Designing a nanobody against a SpoIIAA-like protein from Zunongwangia

The surface that this nanobody covers on the SpoIIAA-like protein from Zunongwangia is largely helical and hydrophobic. Phenylalanines, leucines and other nonpolar residues make up most of it, with a few polar groups among them. Every structure here is computed, and every effect on binding is a judgement drawn from a predicted interface rather than a measurement.

Target sequence: MNLIKFKDFQLKFAPTFMQLEIFHEGHYGVEDYKECLRLKLDVYGDKKIGIVVRRINAEDRYSFDPMLLLSGNKSIEKHANWVVLVSDKFSDKLNLKFVQIFTSLYCLSFADYNEALAFINSGSLPVL

Starting nanobody: EVQLVESGGGLVQAGGSLRLSCVASGIGANVDFMAWYRQPPGNERDWVATILGDEIKYADSVKGRFTVSRDNAKNTLYLQMNSLEPEDTATYYCWDLRRQIWGQGTLVTVSS

Backbone model:
Amino acid sequence: MNLIKFKDFQLKFAPTFMQLEIFHEGHYGVEDYKECLRLKLDVYGDKKIGIVVRRINAEDRYSFDPMLLLSGNKSIEKHANWVVLVSDKFSDKLNLKFVQIFTSLYCLSFADYNEALAFINSGSLPVL
Amino acid sequence: EVQLVESGGGLVQAGGSLRLSCVASGIGANVDFMAWYRQPPGNERDWVATILGDEIKYADSVKGRFTVSRDNAKNTLYLQMNSLEPEDTATYYCWDLRRQIWGQGTLVTVSS
Repeated sequence: MNLIKFKDFQLKFAPTFMQLEIFHEGHYGVEDYKECLRLKLDVYGDKKIGIVVRRINAEDRYSFDPMLLLSGNKSIEKHANWVVLVSDKFSDKLNLKFVQIFTSLYCLSFADYNEALAFINSGSLPVL
Repeated sequence: EVQLVESGGGLVQAGGSLRLSCVASGIGANVDFMAWYRQPPGNERDWVATILGDEIKYADSVKGRFTVSRDNAKNTLYLQMNSLEPEDTATYYCWDLRRQIWGQGTLVTVSS
């Protein structure tokens, strides 16, 4: 199975990264994170992977719970080493900036999905 | 609906100080997860500082000169700016991370 669908987002599983695809004007909270982590463990085990984040509909608003960035929520750093954001929205770039500021994850953004995939497939991202 | 209103901007000589305020109002308003940004004339908005609960982070360009604080009883976020330089000239905005909204901005002009 390559796709699992939730109310406001869906997951796709690639060999070295998990792709979070946001649809609808939704909110990504602590419970969504816990479910995504369980699925990451089922598919990838303890292996550190990349995370790709993109919108299905560029016009939908997206938010996440800032409590996910607090220092007491460090589990993401054990399971991921980079985040690639695919978006041309200023608010998405701001959210990525906060991920970069408050975590050890290596963060990049691209406006174009195919450009992001080409970069990921080139092997230029760090192995942590 | 929550609104953010910045104030405290003005004209100041290099080496001077200013304190900016950002008041959050409306049902459910708070200042728990907030950031300061600035937009120099003709440039993009640049990150200045973020307060995330009890954790505070600063851009390297303002560390040691700027201090973020808040008064939860007044739903007010502050930016104390000391040792101002002409390069600090910008419109300063507050940003609510949870609600993804901006204030209208307050202009700071630092003259040499």

Residues are numbered sequentially along each chain, not by an antibody scheme. Each round makes one change to the parent sequence, meaning the best nanobody so far.

What happens when L97→P puts a proline into the binder's CDR3? The change is predicted to be damaging and is set aside. Leucine rests against target F98, whereas the proline variant cannot be placed reliably. Proline restricts the backbone and lacks an amide hydrogen, so it may distort the loop.

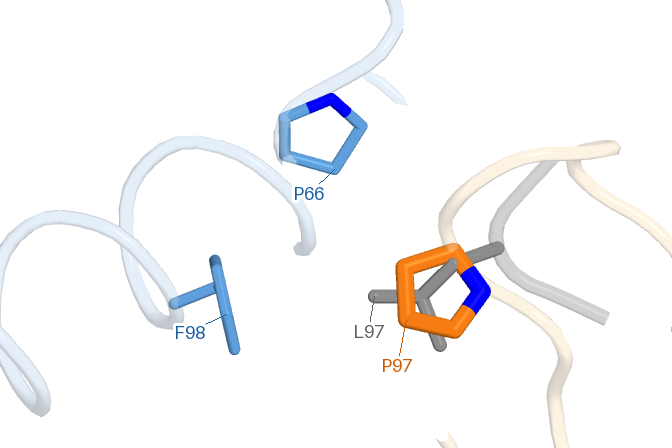
Binder L97→P near target P66 and F98, with the old side chain in gray, the new one in orange and target residues in blue. Dashes in these pictures mark polar contacts in a single prediction; the text goes by what most predictions agree on, which may be fewer bonds.

How does E55→K, a charge reversal in CDR2, fare? The modelled interaction gets weaker, so E55 stays. Glutamate forms hydrogen bonds with both the backbone and the side chain of target S71, in a loop. No dependable arrangement emerges for lysine, whose charged amine cannot accept hydrogen bonds and probably cannot fill that role.

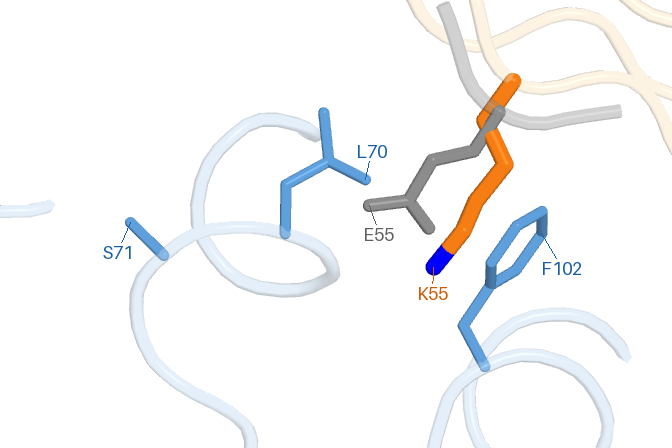
Binder E55→K beside target L70, S71 and F102.

What does Q100→F do in CDR3? It weakens the modelled interaction, and the parent sequence stands. Glutamine makes a hydrogen bond to target N95, which a phenyl ring cannot reproduce. That loss is a plausible cause, although the variant's position on the target is uncertain.

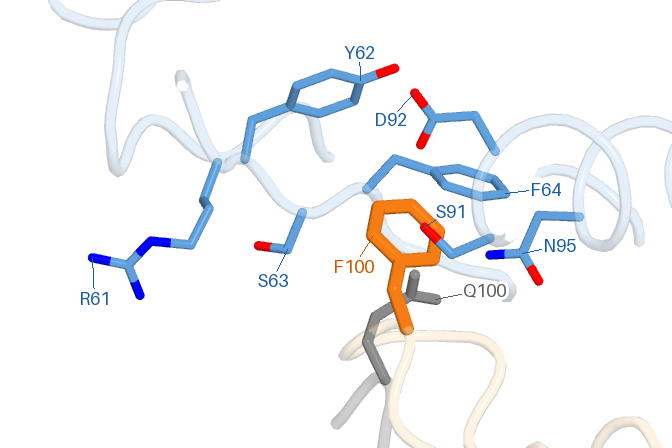
Binder Q100→F among target R61, Y62, S63, F64, S91, D92 and N95.

And if the same position takes a shorter amide, through Q100→N? This is predicted to be damaging too, and is dropped. Asparagine keeps glutamine's chemistry but may fall short of target N95. With no trustworthy structure for the variant, that remains an inference.

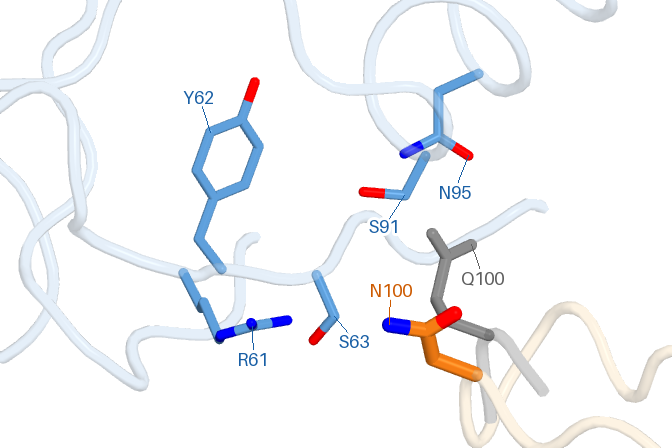
Binder Q100→N with target R61, Y62, S63, S91 and N95.

What follows from T50→E in CDR2? The modelled interaction gets weaker, and threonine is retained. It lies against target F98 and F102, while the glutamate variant finds no convincing fit. Burying a carboxylate between these rings would presumably strip away its water without offering a polar partner.

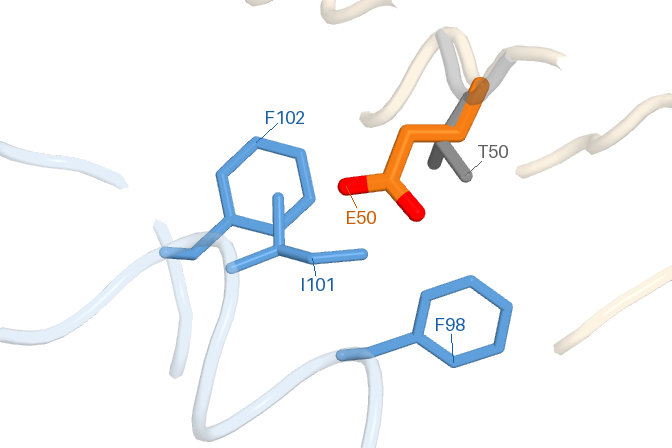
Binder T50→E, laid onto the parent sequence's pose, with target F98, I101 and F102.

How does the CDR3 change Q100→Y turn out? It is predicted to be advantageous and enters the parent sequence. Tyrosine preserves the hydrogen bond to target N95, adds one to the backbone of target F64, and lies against target S63, S91 and N95. Given the earlier result for phenylalanine, the benefit seems to depend on having the hydroxyl as well as the ring.

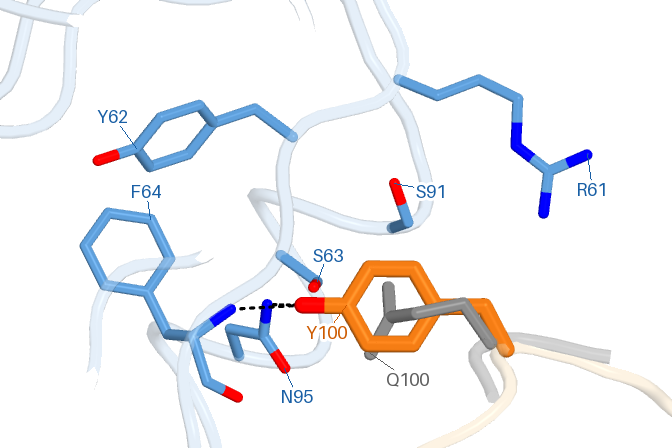
Binder Q100→Y among target R61, Y62, S63, F64, S91 and N95.

What is the effect of exchanging one CDR3 aromatic for another with W95→Y? The modelled interaction gets stronger, and Y95 is carried forward. Both side chains touch target L94 and F98, so the contacts alone do not explain the gain. The smaller ring may sit more comfortably against this helix.

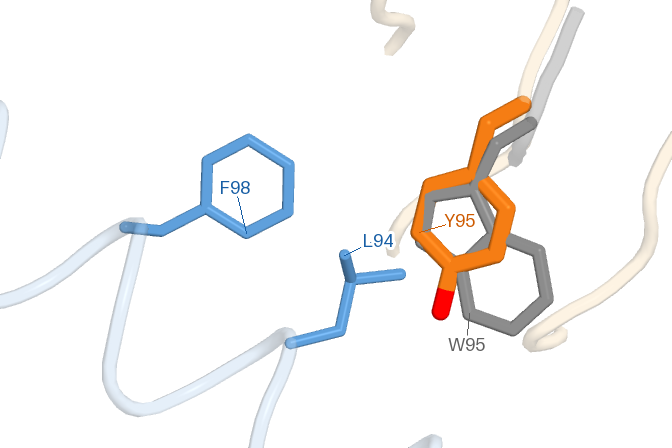
Binder W95→Y against target L94 and F98.

What about K57→I in CDR2? The prediction is that it is severely damaging, so lysine remains. Although charged at its tip, lysine has a long hydrocarbon stem, and here it lies along target I101 and F102. The isoleucine variant has no reliable placement; perhaps a short, branched side chain lacks the reach or flexibility, however hydrophobic it is.

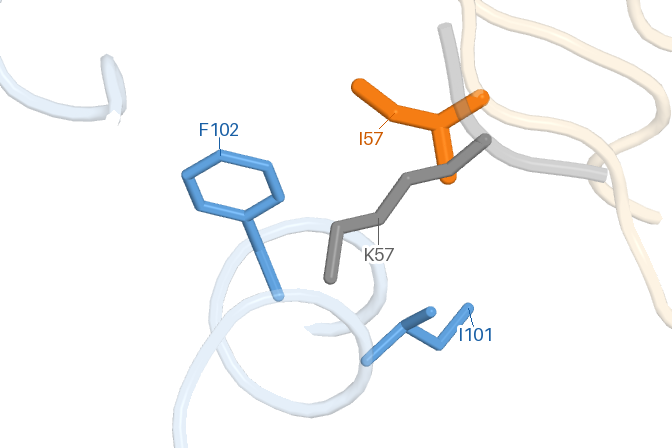
Binder K57→I next to target I101 and F102.

How does the interface respond to Y95→V in CDR3? The modelled interaction weakens, and the parent sequence keeps Y95. Tyrosine covers target L94 and F98, but valine only grazes L94. Elsewhere, binder W47 gains a contact with target K97, while binder L97 loses target P66 and binder W102 loses target L94. Removing the ring appears to leave a gap and shift the packing around it.

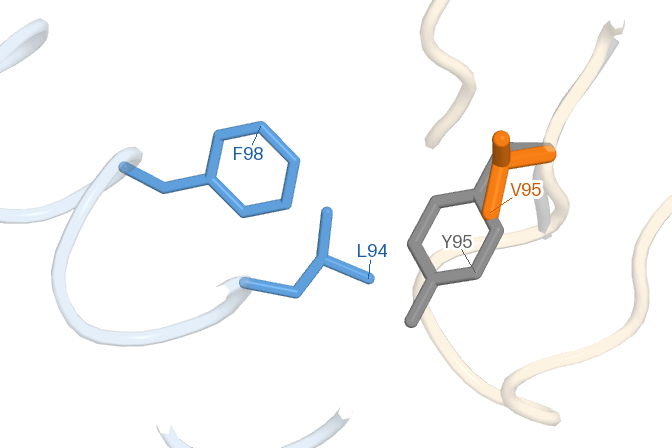
Binder Y95→V with target L94 and F98.

What comes of shortening another CDR3 side chain with L97→V? This is predicted to be advantageous, and V97 joins the parent sequence. Valine meets target P66 and F98 just as leucine does by this stage, so no new partner accounts for the result. A compact hydrophobic group may fit better here, provided it avoids the backbone constraints of proline.

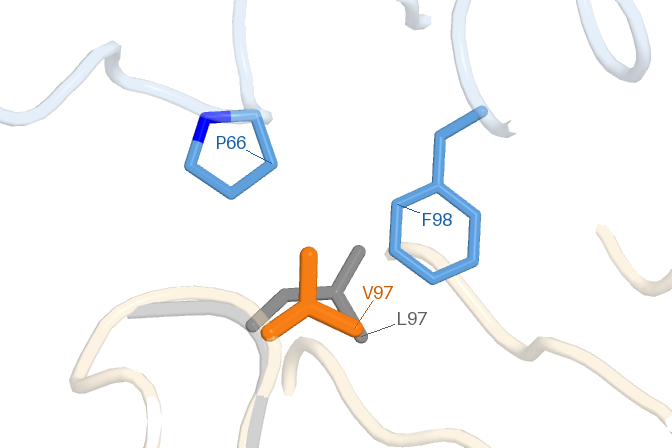
Binder L97→V near target P66 and F98.

What happens when E55→D shortens an acidic side chain in CDR2? The modelled interaction gets much weaker, and the change is discarded. Glutamate touches target L70 and S71 and hydrogen bonds to the serine's backbone and side chain, whereas the aspartate variant's placement is unresolved. Together with the lysine result, this suggests that the site needs both a hydrogen bond acceptor and the length to deliver it.

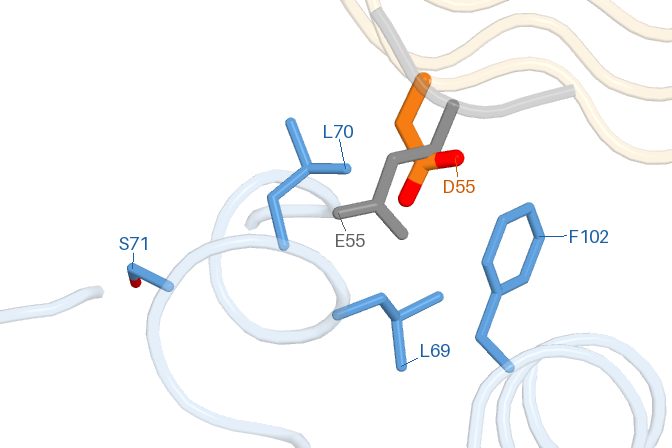
Binder E55→D beside target L69, L70, S71 and F102.

With V97 now in the binder, what does Y95→W do? Restoring tryptophan is predicted to be highly damaging, so Y95 stays. Tyrosine sits against target L94 and F98, but the tryptophan variant yields no credible complex. The direction agrees with the earlier comparison of these rings, and the larger effect may mean that the current CDR3 accommodates the bulk less easily.

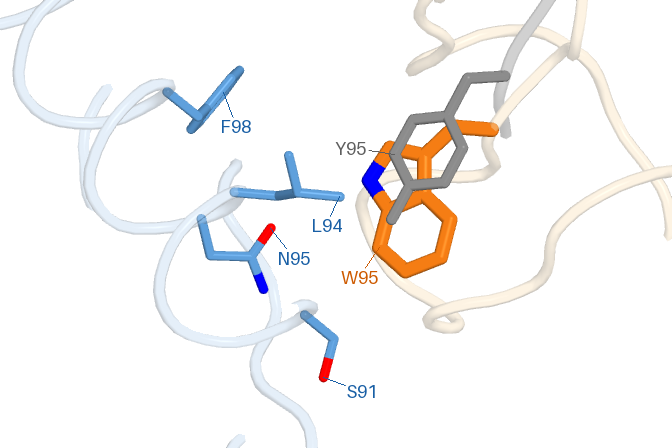
Binder Y95→W with target S91, L94, N95 and F98.

What does adding a side chain to CDR2 through G53→L bring about? The modelled interaction gets stronger, and this variant becomes the parent sequence. Glycine hardly reaches target L70, while leucine settles against it. Covering more of that nonpolar loop residue is the likely source of the gain.

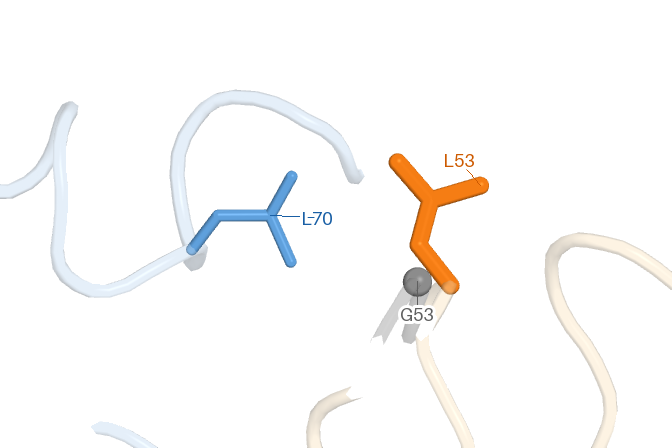
Binder G53→L next to target L70.

How does a larger ring fare in CDR3, with Y100→W? It is predicted to be strongly damaging and is not kept. Tryptophan still touches target S63, S91 and N95 and also reaches target Y62, but tyrosine's hydrogen bonds to target N95 and the F64 backbone disappear. The extra packing apparently cannot make up for them.

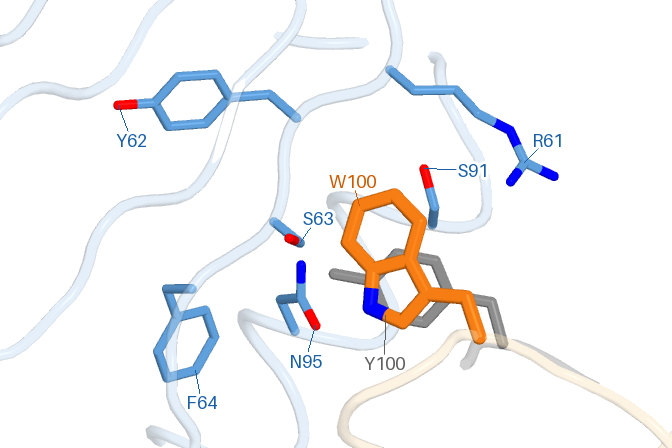
Binder Y100→W among target R61, Y62, S63, F64, S91 and N95.

What if only the hydroxyl is removed, by Y100→F? The modelled interaction becomes far weaker, leaving Y100 in place. Phenylalanine stays against target S91 and N95, but loses the hydrogen bonds and the contact with target S63. Because the ring is otherwise the same, this round gives the most direct evidence that the hydroxyl matters.

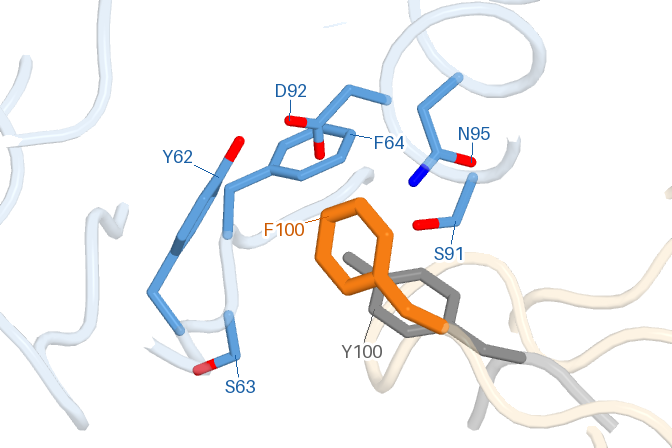
Binder Y100→F with target Y62, S63, F64, S91, D92 and N95.

What results from adding a hydroxyl in CDR1, with F33→Y? The change is predicted to be damaging, and F33 is retained. Either ring lies against target P66 and M67, so the contacts offer no clear reason. A hydroxyl without a partner may be costly beside these nonpolar residues.

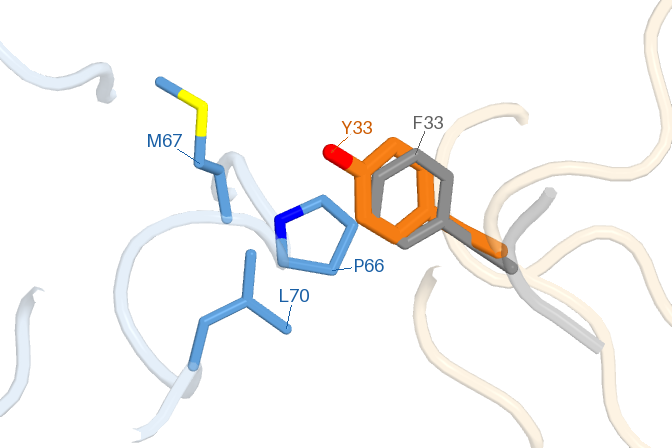
Binder F33→Y near target P66, M67 and L70.

The best design overall carries G53→L, W95→Y, L97→V and Q100→Y. Its modelled interaction is much stronger than that of the starting nanobody, although the interface is predicted with only moderate confidence.

Final nanobody: EVQLVESGGGLVQAGGSLRLSCVASGIGANVDFMAWYRQPPGNERDWVATILLDEIKYADSVKGRFTVSRDNAKNTLYLQMNSLEPEDTATYYCYDVRRYIWGQGTLVTVSS

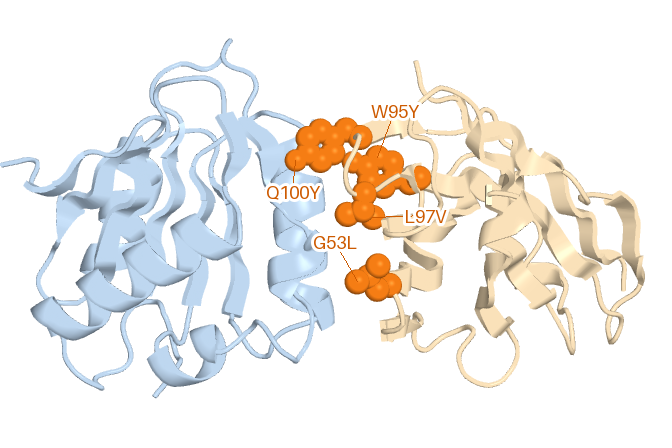
The whole final complex, with the target in pale blue, the binder in pale orange and the side chains that differ from the start as orange spheres.

Against this target, the predictions favor a closely fitted nonpolar surface over target L94, F98, I101 and F102. Among the residues tried, that means tyrosine at binder position 95, compact valine at 97, uncharged threonine at 50 and long, flexible lysine at 57. Binder A35, Y37, W47 and L52 also line this patch, though they are untested. Nearby, the predictions prefer binder F33 over target P66 and M67, and binder L53 against target L70.

The favored polar contacts come from binder Y100, which bonds to target N95 and the F64 backbone, and binder E55, which reaches target S71. Even close relatives of these side chains are predicted to be very damaging. The other binder changes to avoid are tryptophan or valine at 95, proline at 97, glutamate at 50, isoleucine at 57 and an added hydroxyl at 33.